The target is a hydrocarbon binding protein from Liquorilactobacillus.

Target sequence: MDVKLFHELLNNNEHTTLFGYALIRDALLPDLIGDNANILYWSGKKLAREFLLTTETDLPLFFKQANWGDLKKIKNDKKQQIFKLDGAIVTQRIKRTPKADFLLEAGFIAETIQNQRGFISETIIKDIDKRKNAVTFLNQLDPNDPIDPNLVPEQEPFHLTDTPQEESEKD

Starting binder sequence: NIIAKQIEETMKKIKEVTEKLRKVEEEIQAAPEPNPELEKQFDELLEEFLELAAELLILVQAFLAQ

Predicted starting complex, target first:
């Protein structure tokens, strides 16, 4: 995957339509993968190895730039972190797709934290609140299972803040 | 319509890759110990899945813009 292309996309004001996004994410892909939903979790982990985020604040910023929603860390322990995901796109997905999954996001969180903390990490979807239109992720680190240093991604860090113009366009 | 034919072909490839992923995942789960060759095959299939999913997004957006 060519990360330089995605840097160019961060500077581009052209966006996918909500309809086109929903057609892929919430209709076509779920139908094609069937009951193999774990593929999305593993795919999220693989994306995080390619879009390597090295700074703690990069994870919420990536979610915002990728239009995955507004991600907030609401609890942070040595062994556990809890994230809340909400925002307009999350609301639309929950309302339009009763069985909306967030496994791609969970996998991305797990691998990003694993790369940042140096220990094996997994993330589960703890709750999907259909009244508040929010998703709760539980990330668990295993302090007895350090990652193999030879498995650390060799990718260049993906820099979300190389484009100051995006902040001015947001407000 | 060329874009519609490309969408159909891409969807077919995604379905094939997801079935291969299911089978390799089952072999990994059934293995008595970690098997590096199976893990490599799984990673390669995931790469293919991600590339096909990205291609499908591009093709669907192009189709809707016609």

All structures and outcomes here are computed predictions of the interface, untested by experiment.

## Mutant 1

The binder carrying T18V and Q61N is superior to the starting design by the score. In helix 1, Val18 gives up threonine's hydrogen bonds to target Leu32 and Asn36 but nestles against Ile33, Asn36 and Ile39. In helix 2, Asn61 only grazes target Thr16 and Gly20. Valine plausibly suits its isoleucine neighbours, though neither mutation is tested alone. Both are kept.

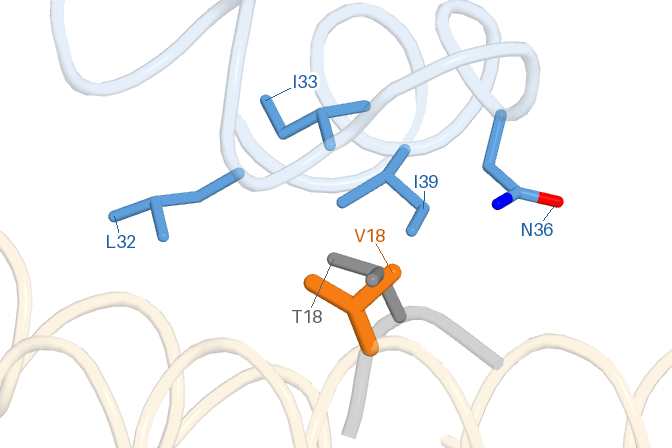
T18V beside target Leu32, Ile33, Asn36 and Ile39, with the old side chain gray, the new one orange and target residues blue. The close-ups each come from a single predicted structure, whose polar contacts are dashed; some don't hold up in repeat predictions, and the text doesn't count them.

## Mutant 2

L50G with A53L, both in helix 2, is inferior by the score to the best design so far. Binder Leu50 lies against target Met1, Ser43, Lys46 and Leu47, whereas glycine makes no lasting contact. Leu53 merely meets target Leu29, as alanine does. The binder's Asp43 also loses its salt bridge to target Lys46, and its Leu56 leaves target Leu28. Removing the Leu50 side chain is the likelier cause.

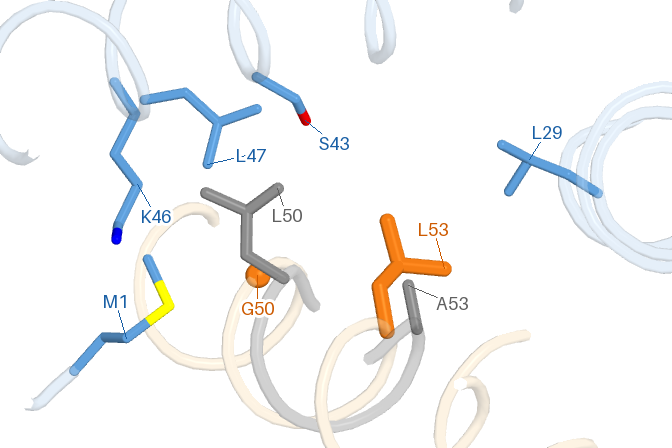
L50G and A53L with target Met1, Leu29, Ser43, Lys46 and Leu47.

## Mutant 3

V18G alone is far inferior by the score. With no side chain to fill the space between target Ile33, Asn36 and Ile39, the binder has no reliably predicted placement. Threonine and valine both serve here, suggesting that a small branched group matters, although glycine may also loosen the helix.

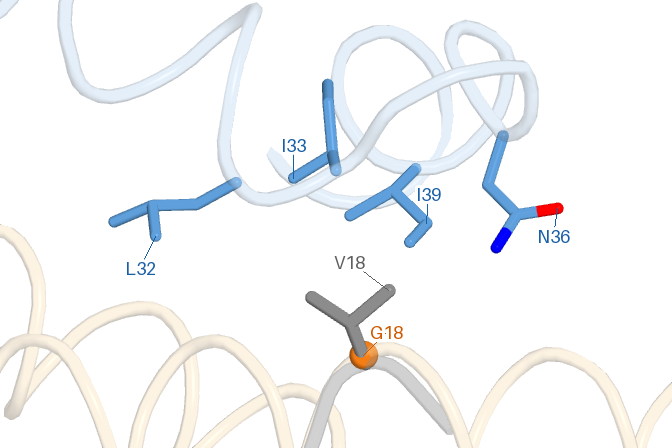
V18G among target Leu32, Ile33, Asn36 and Ile39.

## Mutant 4

Combining L46F and E47R gives a mutant far inferior by the score, and its position on the target is uncertain. Binder Leu46 normally rests against target Trp42 and Lys46, while binder Glu47 forms a salt bridge with that lysine. Phenylalanine may crowd the site, and arginine may repel the lysine, but the two effects cannot be separated.

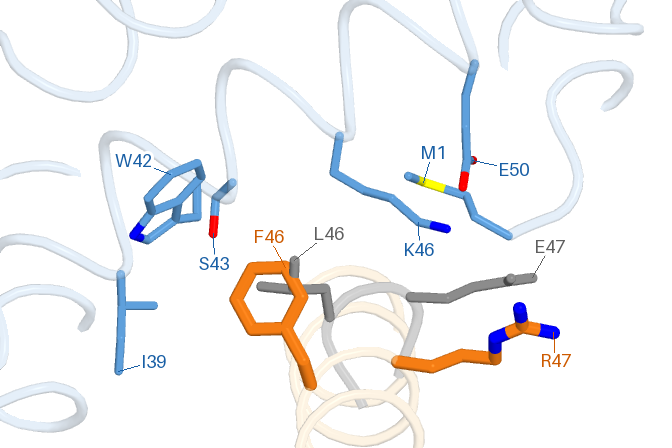
L46F and E47R near target Met1, Trp42, Lys46 and Glu50.

## Mutant 5

By the score, M11I with L50V is inferior. In helix 1, Ile11 retains methionine's contact with target Leu32. Val50 still touches target Met1 and Ser43 but no longer reaches Lys46 or Leu47. Although binder Leu46 gains a contact with target Ser43, the result suggests that position 50 needs leucine's length.

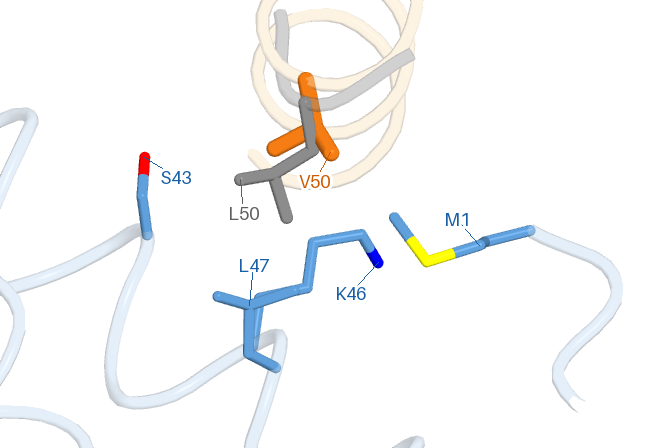
L50V facing target Met1, Ser43, Lys46 and Leu47.

## Mutant 6

The single mutation F49V is far inferior by the score. Binder Phe49, in helix 2, covers target Ile33 and Ile39, the same pair that Val18 meets from helix 1. With valine, no dependable complex is predicted. Hydrophobicity alone seems insufficient, and the ring's size and reach are probably needed.

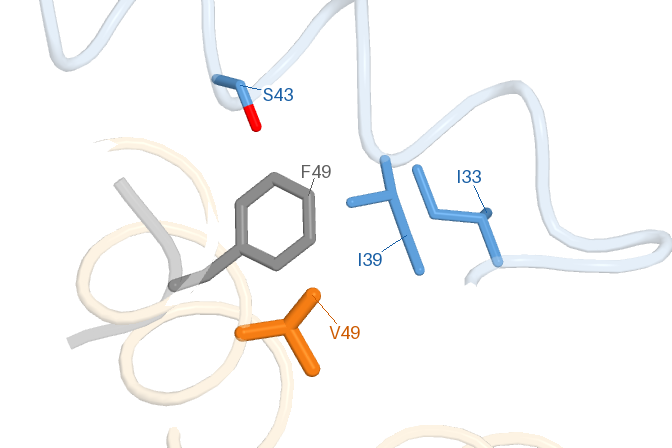
F49V beside target Ile33, Ile39 and Ser43.

## Mutant 7

L56T and L64A together are far inferior by the score. Toward the end of helix 2, binder Leu56 leans on target Leu28, and binder Leu64 on target Phe19. Shortening both leaves the binding arrangement unresolved. Lost hydrophobic cover is a reasonable explanation, though either mutation could be responsible.

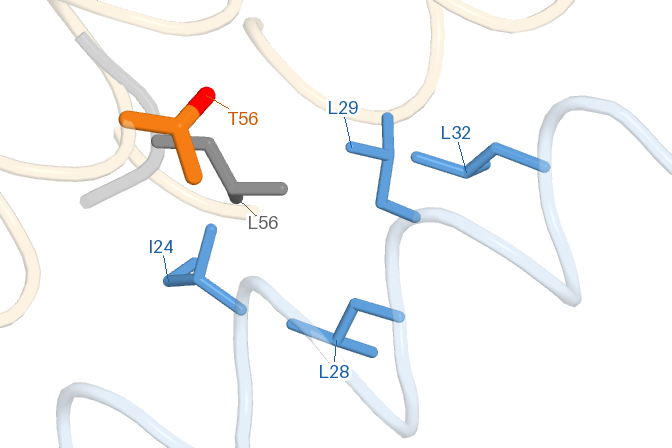
L56T with target Ile24, Leu28, Leu29 and Leu32.

## Mutant 8

The E47N and E51M mutant is about level by the score, and is not carried forward. Binder Asn47 preserves the hydrogen bond to the target's Met1 backbone and still touches Lys46. It loses the salt bridge to that lysine but also sheds a like-charge encounter with target Glu50, so the effects may cancel. Binder residue 51 only brushes target Met1 in either form.

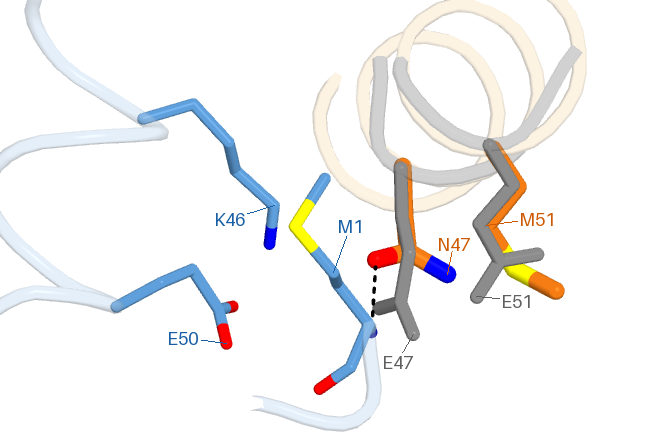
E47N and E51M near target Met1, Lys46 and Glu50.

## Mutant 9

E25Q leaves the score essentially unchanged, and is set aside. In helix 1, glutamine lies against target Trp42 just as glutamate does. The negative charge at binder position 25 therefore appears to matter little.

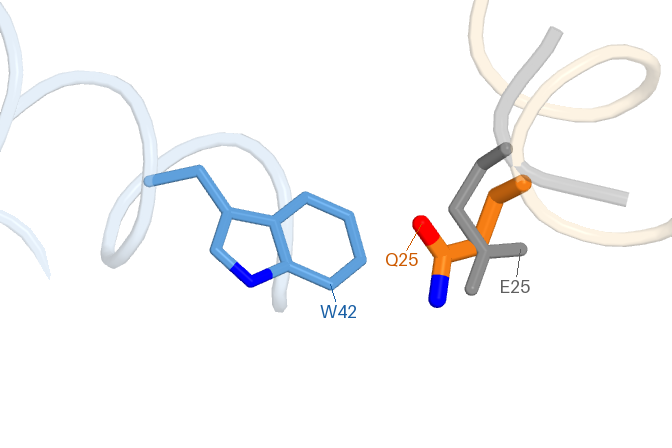
E25Q against target Trp42.

## Mutant 10

Pairing L46E with L57F proves inferior by the score. Binder Glu46 gains a salt bridge to target Arg49 but abandons leucine's contacts with Trp42 and Lys46. Binder Phe57 keeps target Ile24 and adds Thr16. The new interactions may fail to repay the loss of nonpolar contact with the tryptophan.

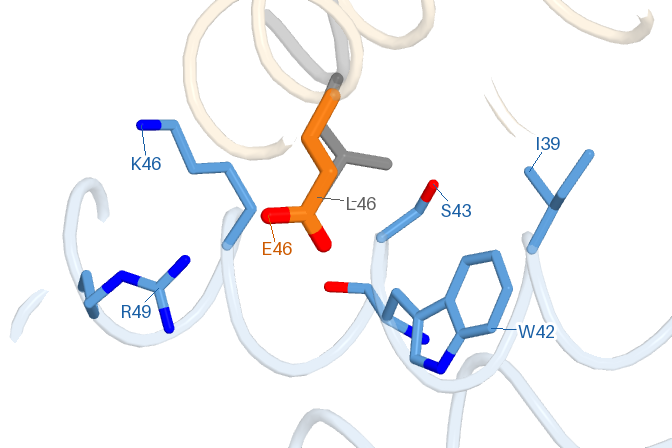
L46E with target Trp42, Lys46 and Arg49.

## Mutant 11

With L21D and L57I, the binder is inferior by the score. Asp21, in helix 1, still meets target Ile39, and Ile57 still meets target Ile24. Binder Phe49 picks up target Leu29, while binder Leu56 loses target Leu28. Placing a carboxylate against isoleucine is a likely cost, since that neighbour cannot replace the water a charge gives up.

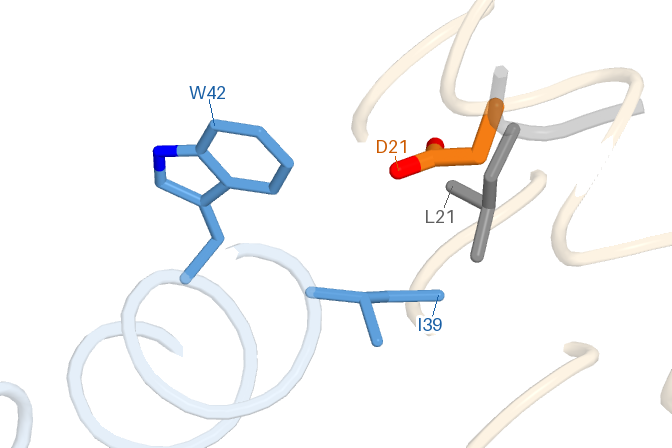
L21D beside target Ile39 and Trp42.

## Mutant 12

E25Y plus L56F is inferior by the score. Aromatic rings replace the binder side chains that touch target Trp42 and Leu28, respectively, and the mutant cannot be placed with confidence. Crowding is possible at either site. Position 56 has now been made both smaller and larger without benefit, though always alongside another mutation.

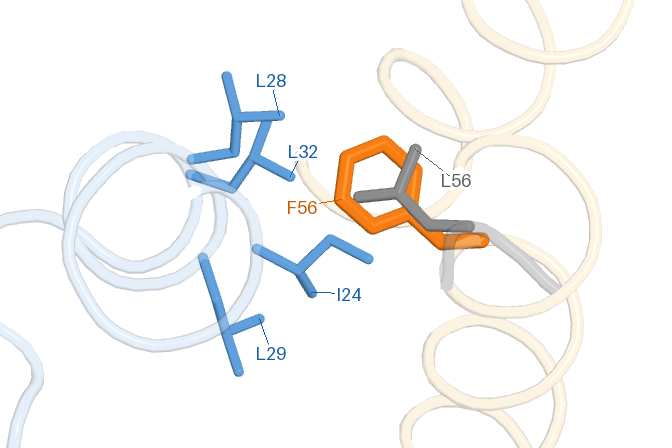
L56F among target Ile24, Leu28, Leu29 and Leu32.

## Mutant 13

R22M on its own is superior by the score and joins the best design so far. In helix 1, Arg22 touches only target Asn36, whereas Met22 extends to Ile39 and Trp42 as well. Binder Leu46 gains target Ser43, while binder Val18 lets go of target Asn36. A flexible, uncharged chain appears well matched to this largely nonpolar surface.

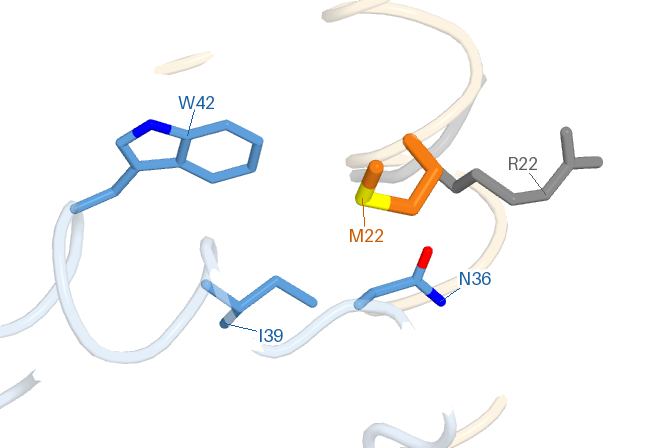
R22M with target Asn36, Ile39 and Trp42.

## Mutant 14

Adding E25H and L57S yields a mutant superior by the score, and both are retained. Binder His25 sits against target Trp42, as glutamate does, and binder residue 57 only skims target Ile24 before and after. The contacts do not explain the gain. Histidine's compact ring might suit the tryptophan, but neither mutation can be credited alone.

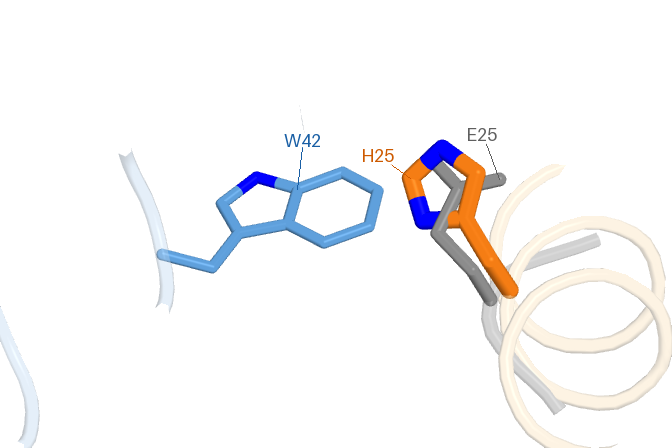
E25H beside target Trp42.

## Mutant 15

L50E is inferior by the score to the best design so far. The binder's new glutamate touches target Lys46 and Leu47 but loses Ser43, and it approaches the target's own Glu50. Binder Leu56 also slips off target Ile24. Charge repulsion and poorer nonpolar contact probably both contribute.

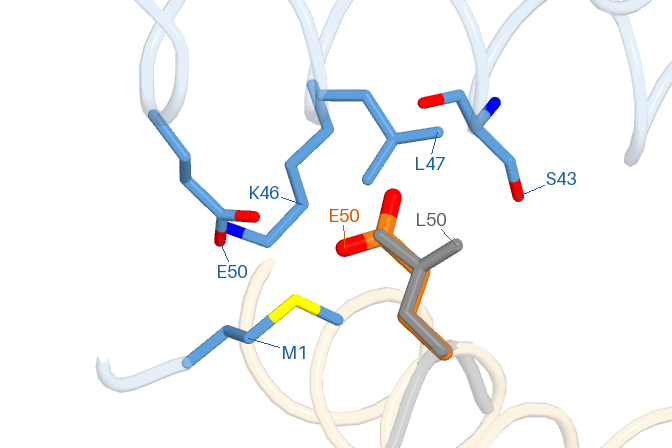
L50E facing target Ser43, Lys46, Leu47 and Glu50.

## Mutant 16

The mutant with M22H and N61Y comes out inferior by the score. Binder His22 hydrogen-bonds to target Asn36 but relinquishes Ile39 and Trp42. Binder Tyr61 settles against target Thr16, Gly20 and Ile24, and hydrogen-bonds to the backbone of Thr17 and Tyr21. Elsewhere, binder Val18 regains target Asn36, while binder Leu46 and Leu56 lose target Ser43 and Ile24, respectively. The added hydrogen bonds may not offset the lost packing.

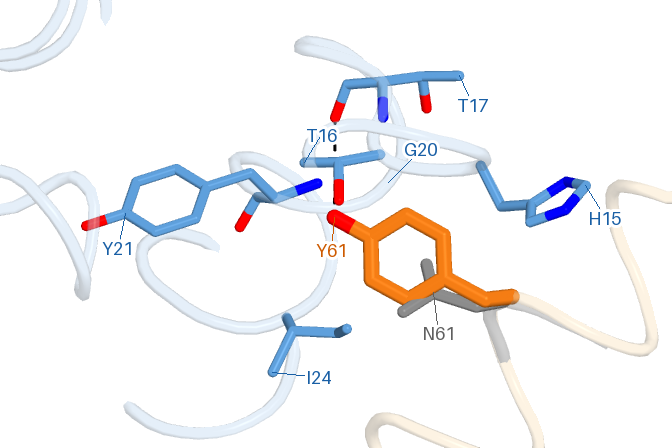
N61Y with target Thr16, Thr17, Gly20, Tyr21 and Ile24.

## What the target asks of a binder

The best design overall is mutant 14, which carries T18V, R22M, E25H, L57S and Q61N. It is far superior to the start by the score, and its interface is predicted with confidence.

Final binder sequence: NIIAKQIEETMKKIKEVVEKLMKVHEEIQAAPEPNPELEKQFDELLEEFLELAAELSILVNAFLAQ

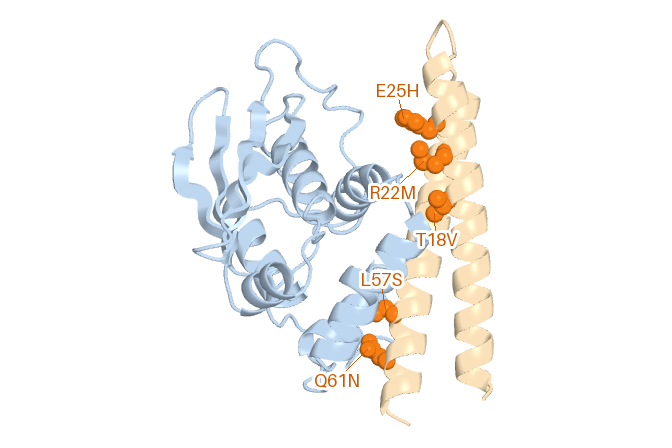
The final complex, with the target pale blue, the binder pale orange and side chains that differ from the start as orange spheres.

The predictions favor close nonpolar cover of target Ile33, Ile39 and Trp42. On the binder, the clearest evidence supports a small branched residue at 18, methionine at 22, a large ring at 49 and, facing target Ser43, Lys46 and Leu47, leucine at 50. Paired mutations suggest keeping binder Leu21, Leu46, Leu56 and Leu64, the last two extending the interface to target Ile24 and Phe19.

Binder Asp43 and Glu47 complement target Lys46, with Asp43 also reaching Arg49, though the charge at 47 appears dispensable. Binder position 25 accepts several polar residues, and 57 need not be hydrophobic.

The predictions disfavor shrinking the central side chains, placing acids at binder positions 21, 46 or 50, and trading nonpolar contact for extra hydrogen bonds or salt bridges.